Side-chain replacements in a minibinder against the glycine cleavage system H protein

The target is a bacterial glycine cleavage system H protein, with the sequence: MDVPENLKFTKSHEWVKSLEGGIVEIGLTDFAQSELGDIVFVNLPKAGDVLKAGTSFADVESVKAVSDIYSPLNGTVKEANQQVLDHPESINSAPYEAWLIRAQGDIPAGGLLSPAEYKALLG

The starting design is a 70-residue minibinder, with the sequence: SEAAEHRFLQEFYDKYTAAKAWVAEGRAGDAIRMYESIRRLISENAHLVRPDVIESMIRQADDVKRKALQ

Backbone model:
């Protein structure tokens, strides 16, 4: 399982990448996409939509399952990734390039795992 | 039924990814024929999933056709 060293992670298998200006990118980990299988649809929020830490902000449908995607932060959506909306299978082929949203806000203390902590969670 | 939905989604995914691969290989004729097969599959099974999933499938298929014609 690929776990990039430059990202942070959630227990629900989202990755978080810090960008400049207090913006973060959020996506699904390699482990998450492998467990879901072949993804055919993703439903993403729009710019301006409110995010609440621990609450679902999106969902994904694969050939075998529907799964919710959970927010790591309290804040607002700045942008949804149109390329992922148009090509959901990119989540399978390149999970760490397939960011779902860009958002700005506050991540509660203890809400994120380091790469080492996430690797330990995976076993 | 859930089994029918699963088969529909799987068949869509298999055809779509094959068509995309054929576009990348320059096999436009094969990709166009697969696009037509995908549209028929969607039409015959649209009742099995939510309308927004169908709309997304149609957009995905249409994108393959567009790229094959480039």
């Amino acid at each position: 399982m690929d776990v990039p060293e430059n990202l942070k992670f959630t227990k629900s298998h989202e990755w978080v990448k810090s960008l400049e200006g207090g913006i973060v990118e959020i996506g699904l980990t390699d482990f998450a996409q492998s467990e879901l299988g072949d993804i055919v649809f993703v439903n993403l929020p729009k710019a301006g939509d409110v995010l609440k830490a621990g609450t679902s902000f999106a969902d994904v449908e694969s050939v075998k399952a529907v799964s919710d995607i959970y927010s790591p932060l309290n804040g607002t959506v700045k942008e949804a990734n149109q390329q992922v909306l148009d090509h959901p299978e990119s989540i399978n082929s390149a999970p760490y390039e397939a960011w779902l949203i860009r958002a700005q806000g506050d991540i509660p203390a203890g809400g994120l795992l380091s790469p080492a902590e996430y690797k330990a969670l995976l076993g | 039924s859930e089994a029918a939905e699963h088969r529909f989604l799987q068949e869509f995914y298999d055809k779509y990814t094959a068509a995309k691969a054929w576009v990348a290989e320059g096999r436009a004729g094969d990709a166009i024929r697969m696009y037509e097969s995908i549209r028929r599959l969607i039409s015959e099974n649209a009742h099995l999933v939510r309308p927004d999933v169908i709309e997304s499938m149609i957009r995905q298929a249409d994108d393959v056709k567009r790229k094959a014609l480039q």

The site on the target comprises strand residues V40, F41, D59, E61, S62, A65 and V66, loop residues D38, V63, K64 and H87, and helical residues L85, D86, P88 and E89. It thus combines nonpolar surface with several acidic side chains. Nothing here has been assayed; all structures and effects on binding are model predictions. Each mutant carries one replacement in the binder and is compared with the reference, the best design up to that point.

(1) Consider E to R at position 5, in helix 1, which is predicted to improve binding. The starting design cannot be placed reliably on the target, whereas in the mutant R5 lies against target E61, forms a salt bridge with it and hydrogen-bonds to the backbone of target S62. Reversing the charge probably turns repulsion from an acidic surface into attraction. This mutant becomes the reference.

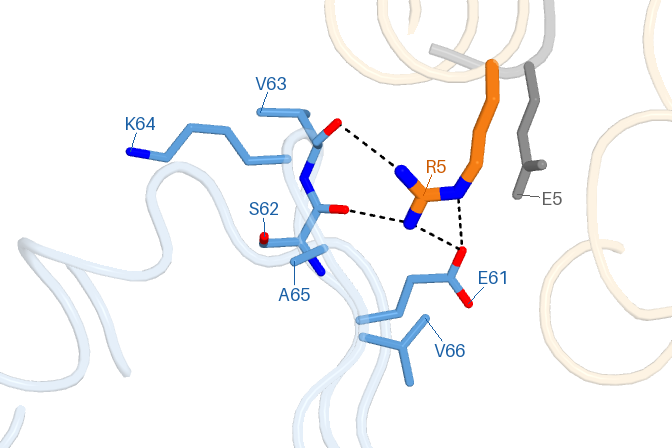
E to R at position 5 beside target E61, S62 and V63, with the old side chain in gray, the new one in orange and target residues in blue. The close-ups each come from a single predicted structure, whose polar contacts are dashed; the description keeps to bonds found in a majority of the models.

(2) Checked in silico, M to L at position 57, in helix 3, looks like an upgrade. M57 has no persistent contact with the target, while L57 just reaches target V40, and binder Y13 gains a hydrogen bond to target D38. The branched, less flexible leucine may settle more readily beside this nonpolar strand residue. The replacement is carried forward.

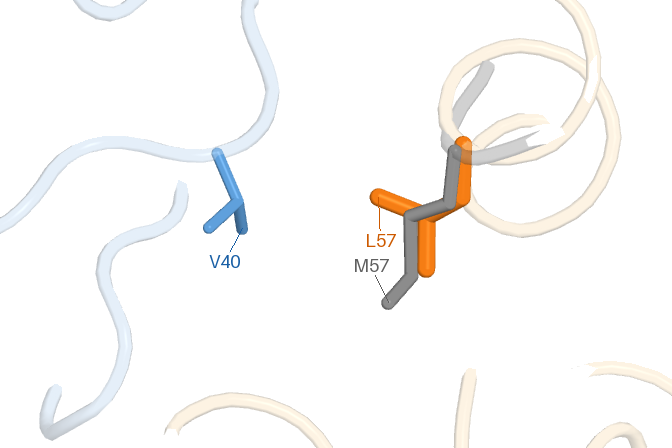
M to L at position 57, shown with target V40.

(3) For binding to the target, Q to G at position 60, in helix 3, is predicted to be very harmful. Q60 hydrogen-bonds to the backbone of target V40 and rests on target P88; with glycine, the model finds no dependable binding arrangement. Glycine lacks the side chain for either contact and may also destabilize the helix. Q60 is retained.

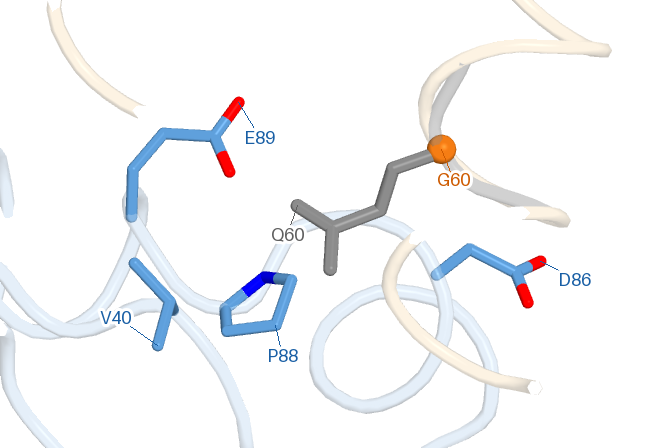
Q to G at position 60, overlaid on the pose of the reference, with target V40, D86, P88 and E89.

(4) After Y to N at position 13, in helix 1, the modelled interface is plausibly less stable. Both residues touch target D38 and hydrogen-bond to it, but N13 lies against target V63 where Y13 meets target V40. Since the hydrogen bond survives, the likelier cost is a small polar amide in partly nonpolar surroundings. The reference is unchanged.

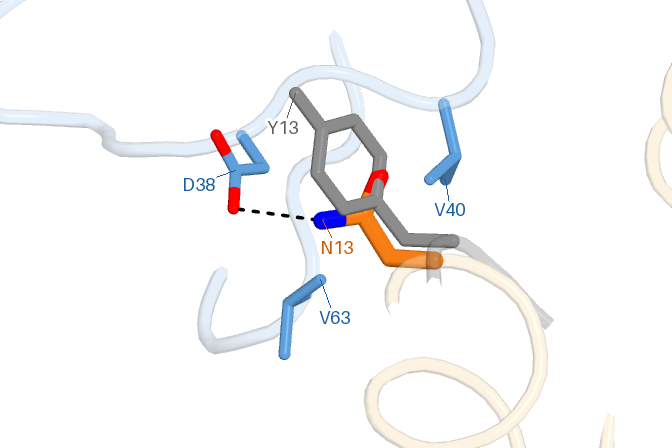
Y to N at position 13, shown with target D38, V40 and V63.

(5) Consider Y to A at position 16, in helix 1, which is expected to worsen binding. Y16 lies along target E89 and hydrogen-bonds to it, while A16 makes no lasting contact. The hydrogen bond from binder Y13 to target D38 also disappears, suggesting that the large side chain helps to position its helix. Y16 stays.

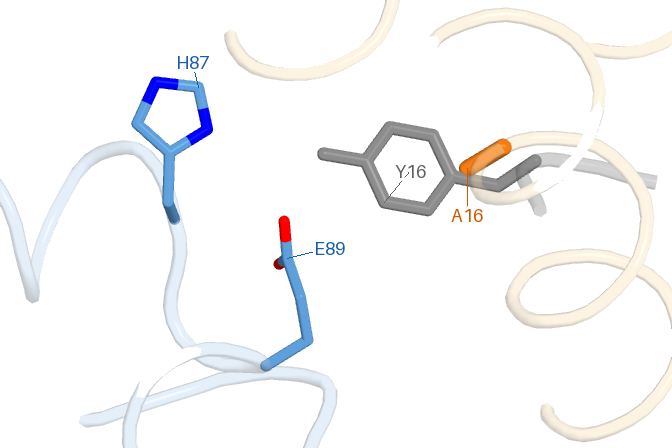
Y to A at position 16, shown with target H87 and E89.

(6) Examined in silico, Y to V at position 13 looks like a large upgrade. V13 still sits against target D38, but gives up the tyrosine's hydrogen bond to it and the contact with target V40. The contacts alone do not explain the gain. Given the result with asparagine, one inference is that a compact nonpolar residue fits here better than either a bulky ring or a polar amide. This mutant becomes the reference.

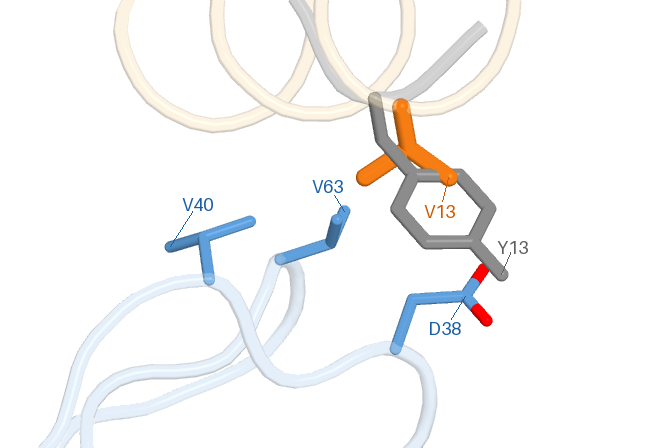
Y to V at position 13, shown with target D38, V40 and V63.

(7) For predicted binding, K to L at position 67, in helix 3, is inconsequential. K67 only grazes target H87, and L67 has no regular partner on the target. So marginal a contact apparently contributes little, and the reference keeps K67.

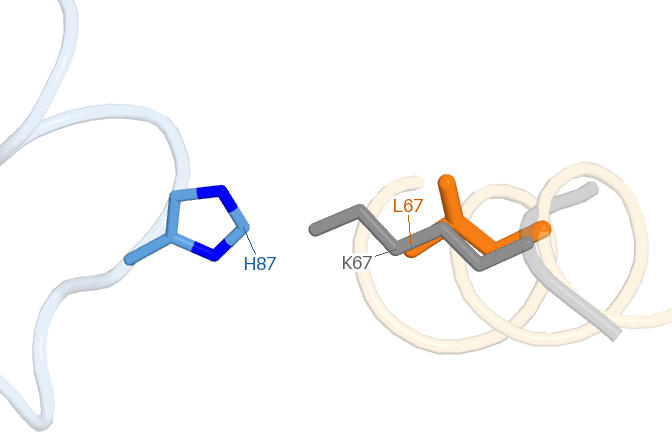
K to L at position 67, shown with target H87.

(8) After Q to Y at position 60, the interface is predicted to be far less stable. Y60 preserves both the hydrogen bond to the backbone of target V40 and the packing against target P88. Elsewhere, however, binder Y16 loses its hydrogen bond and packing with target E89. The larger ring may fit only by shifting the binder, which, together with the glycine result, suggests a narrow tolerance for size. Q60 is kept.

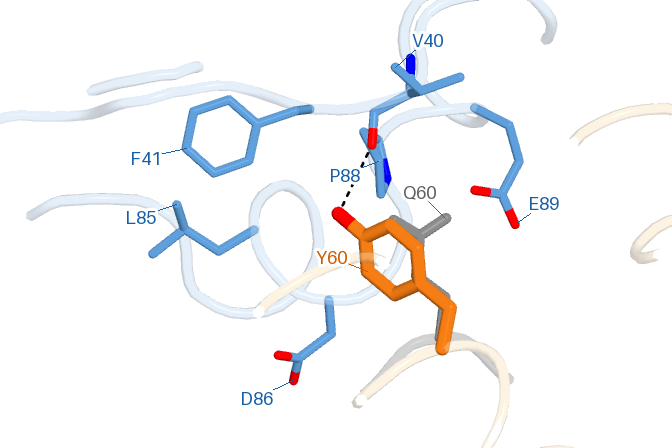
Q to Y at position 60, shown with target V40, F41, P88 and E89.

(9) Consider Y to H at position 16, which leaves predicted binding about the same. The tyrosine's hydrogen bond and close packing with target E89 give way to a glancing contact. As alanine fares worse, albeit in an earlier reference, a ring's bulk may matter more than the hydrogen bond. The replacement is not adopted.

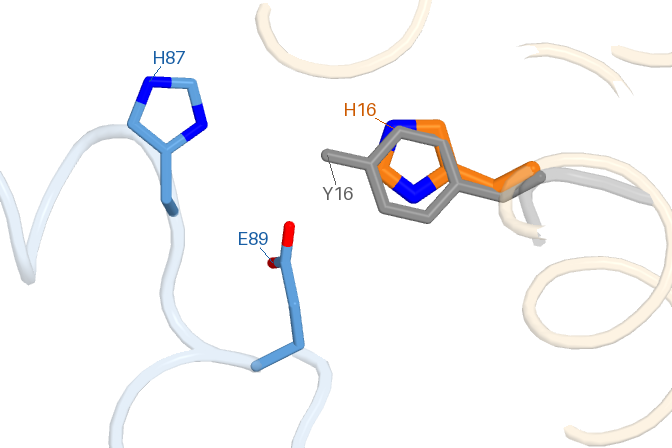
Y to H at position 16, shown with target H87 and E89.

(10) Checked in silico, D to K at position 63, in helix 3, looks like a severe downgrade. Binder D63 merely brushes target H87, whereas K63 lies against target D86 and forms a salt bridge with it. These seemingly favorable contacts do not account for the result, and they show that a new charge pair need not improve a design. The reference keeps D63.

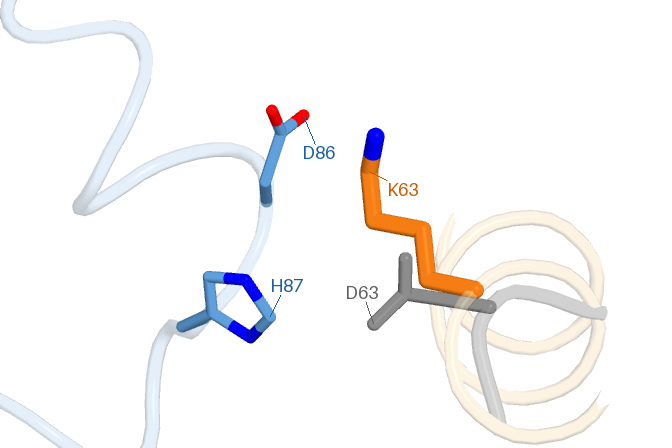
D to K at position 63, shown with target D86 and H87.

(11) For binding to the target, D to Q at position 52, in helix 3, is computed to be beneficial. Both side chains rest against target F41, but in the mutant the binder's loop residue R50 gains a salt bridge with target E61. Removing a nearby negative charge may free that arginine to engage the target, and a neutral amide probably suits the aromatic ring better. This mutant becomes the reference.

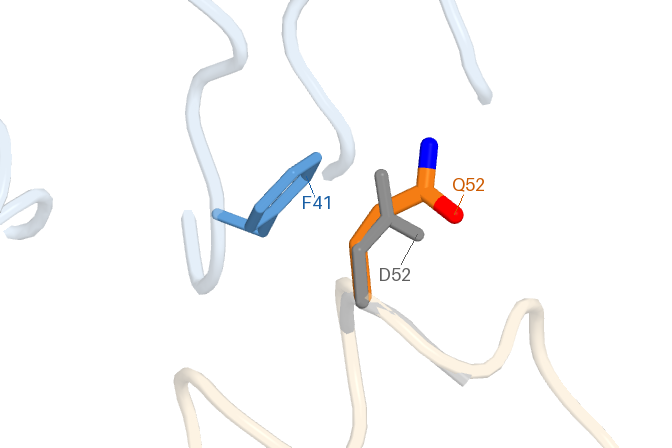
D to Q at position 52, shown with target F41.

(12) After Q to E at position 10, in helix 1, the modelled interface is plausibly as stable as before. Q10 lightly touches target D38 and V63, and E10 keeps only the faint contact with V63. The position seems peripheral enough for a carboxylate to avoid the target's nearby acid. Q10 remains.

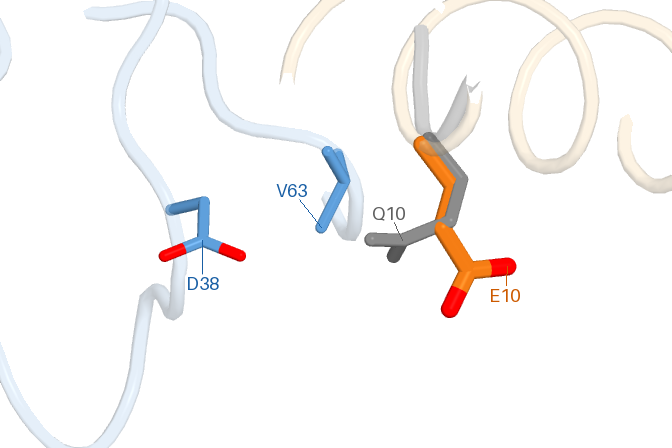
Q to E at position 10, shown with target D38 and V63.

(13) Consider L to W at position 9, in helix 1, which is predicted to worsen binding greatly. L9 nestles against target V40 and V63; W9 keeps both contacts and adds packing and a hydrogen bond with target E61. Meanwhile, binder R5 loses its packing against that glutamate and its hydrogen bonds to the backbone of target S62 and V63. The indole appears to crowd the arginine out of more valuable interactions. L9 is retained.

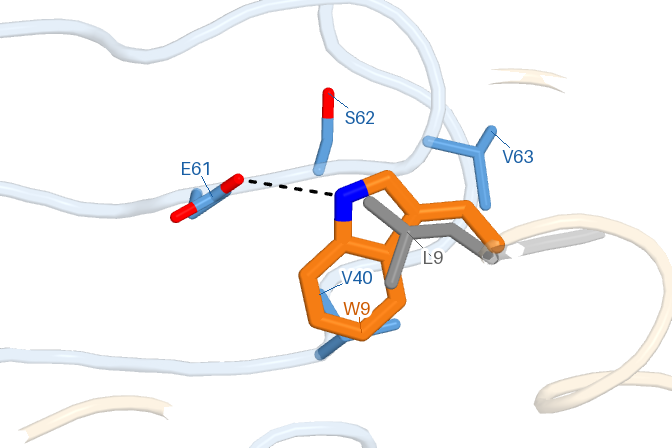
L to W at position 9, shown with target V40, E61, S62 and V63.

(14) Evaluated in silico, Q to R at position 10 looks like neither a gain nor a loss. In place of the glutamine's light contacts, R10 forms a salt bridge with target D38 and leans on target V63. Neutral, acidic and basic residues thus fare alike here, perhaps because an exposed charge pair gains little over interaction with water. The reference is unchanged.

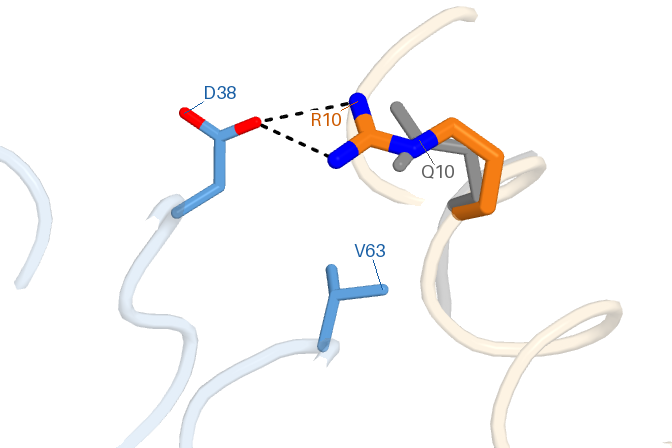
Q to R at position 10, shown with target D38 and V63.

(15) For predicted binding, K to L at position 67, now made in the reference containing Q52, is again inconsequential. The lysine's slight contact with target H87 is lost, and leucine establishes no stable one of its own. This agrees with a position at the margin of the interface, and K67 stays.

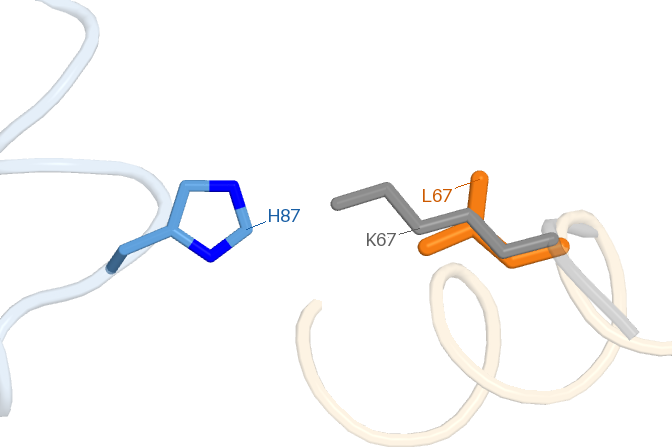
K to L at position 67, drawn beside target H87.

(16) After Y to F at position 16, the computed interface is plausibly as stable as before. Without the hydroxyl, F16 cannot hydrogen-bond to target E89 and only skims it. As with histidine, the result suggests that a ring suffices at this position. The reference keeps Y16.

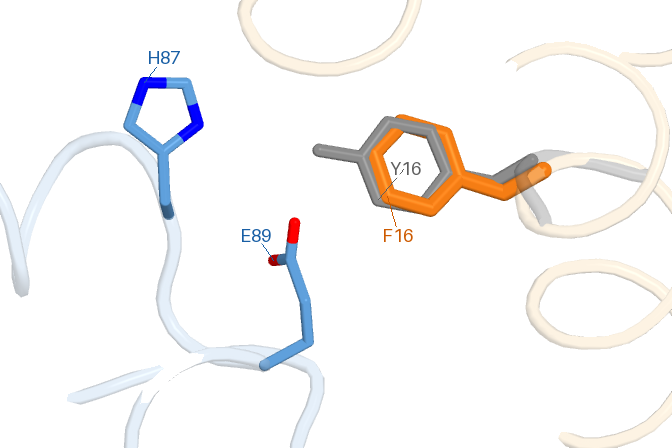
Y to F at position 16, shown with target H87 and E89.

The best design of the series is mutant 11, which combines E to R at position 5, Y to V at position 13, D to Q at position 52 and M to L at position 57. It ranks far above the starting design, and its interface is predicted with confidence.

Its sequence is: SEAARHRFLQEFVDKYTAAKAWVAEGRAGDAIRMYESIRRLISENAHLVRPQVIESLIRQADDVKRKALQ

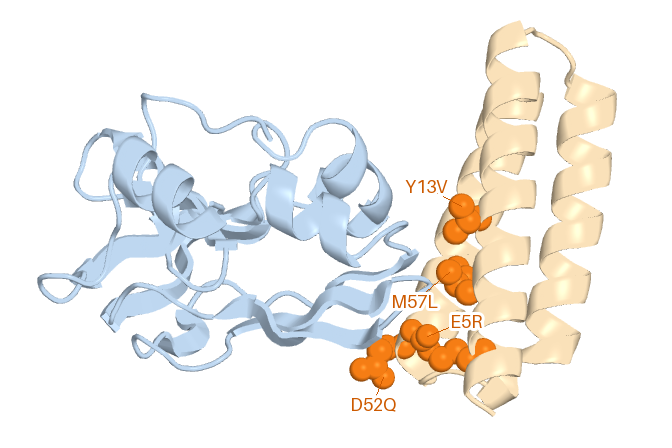
The final complex, with the target in pale blue, the binder in pale orange and the side chains that differ from the start as orange spheres.

The predictions favor a binder that covers the target's nonpolar residues from helices 1 and 3 and meets nearby acids with basic side chains. In helix 1, L9 lies against target V40 and V63, H6 against target V63, and V13 against target D38. In helix 3, Q52, V53 and S56 gather on target F41, while L57 meets target V40. Binder R5 pairs with target E61, R50 with target D59 and E61, and K20 with target E89. Binder R5 and Q60 also hydrogen-bond to the target backbone. The roles of binder H6, K20, R50, V53 and S56 rest on modelled contacts alone, since none is varied.

The preferred side chains are arginine at position 5, leucine at 9 and 57, a compact nonpolar residue such as valine at 13, a ring at 16, and glutamine at 52 and 60. Positions 10 and 67 tolerate the replacements examined. The predictions argue against acids at 5 and 52, tryptophan at 9, asparagine or tyrosine at 13, alanine at 16, glycine or tyrosine at 60, and lysine at 63. Overall, they favor side chains that fit without disturbing their neighbors, and they do not reliably reward an added hydrogen bond or salt bridge.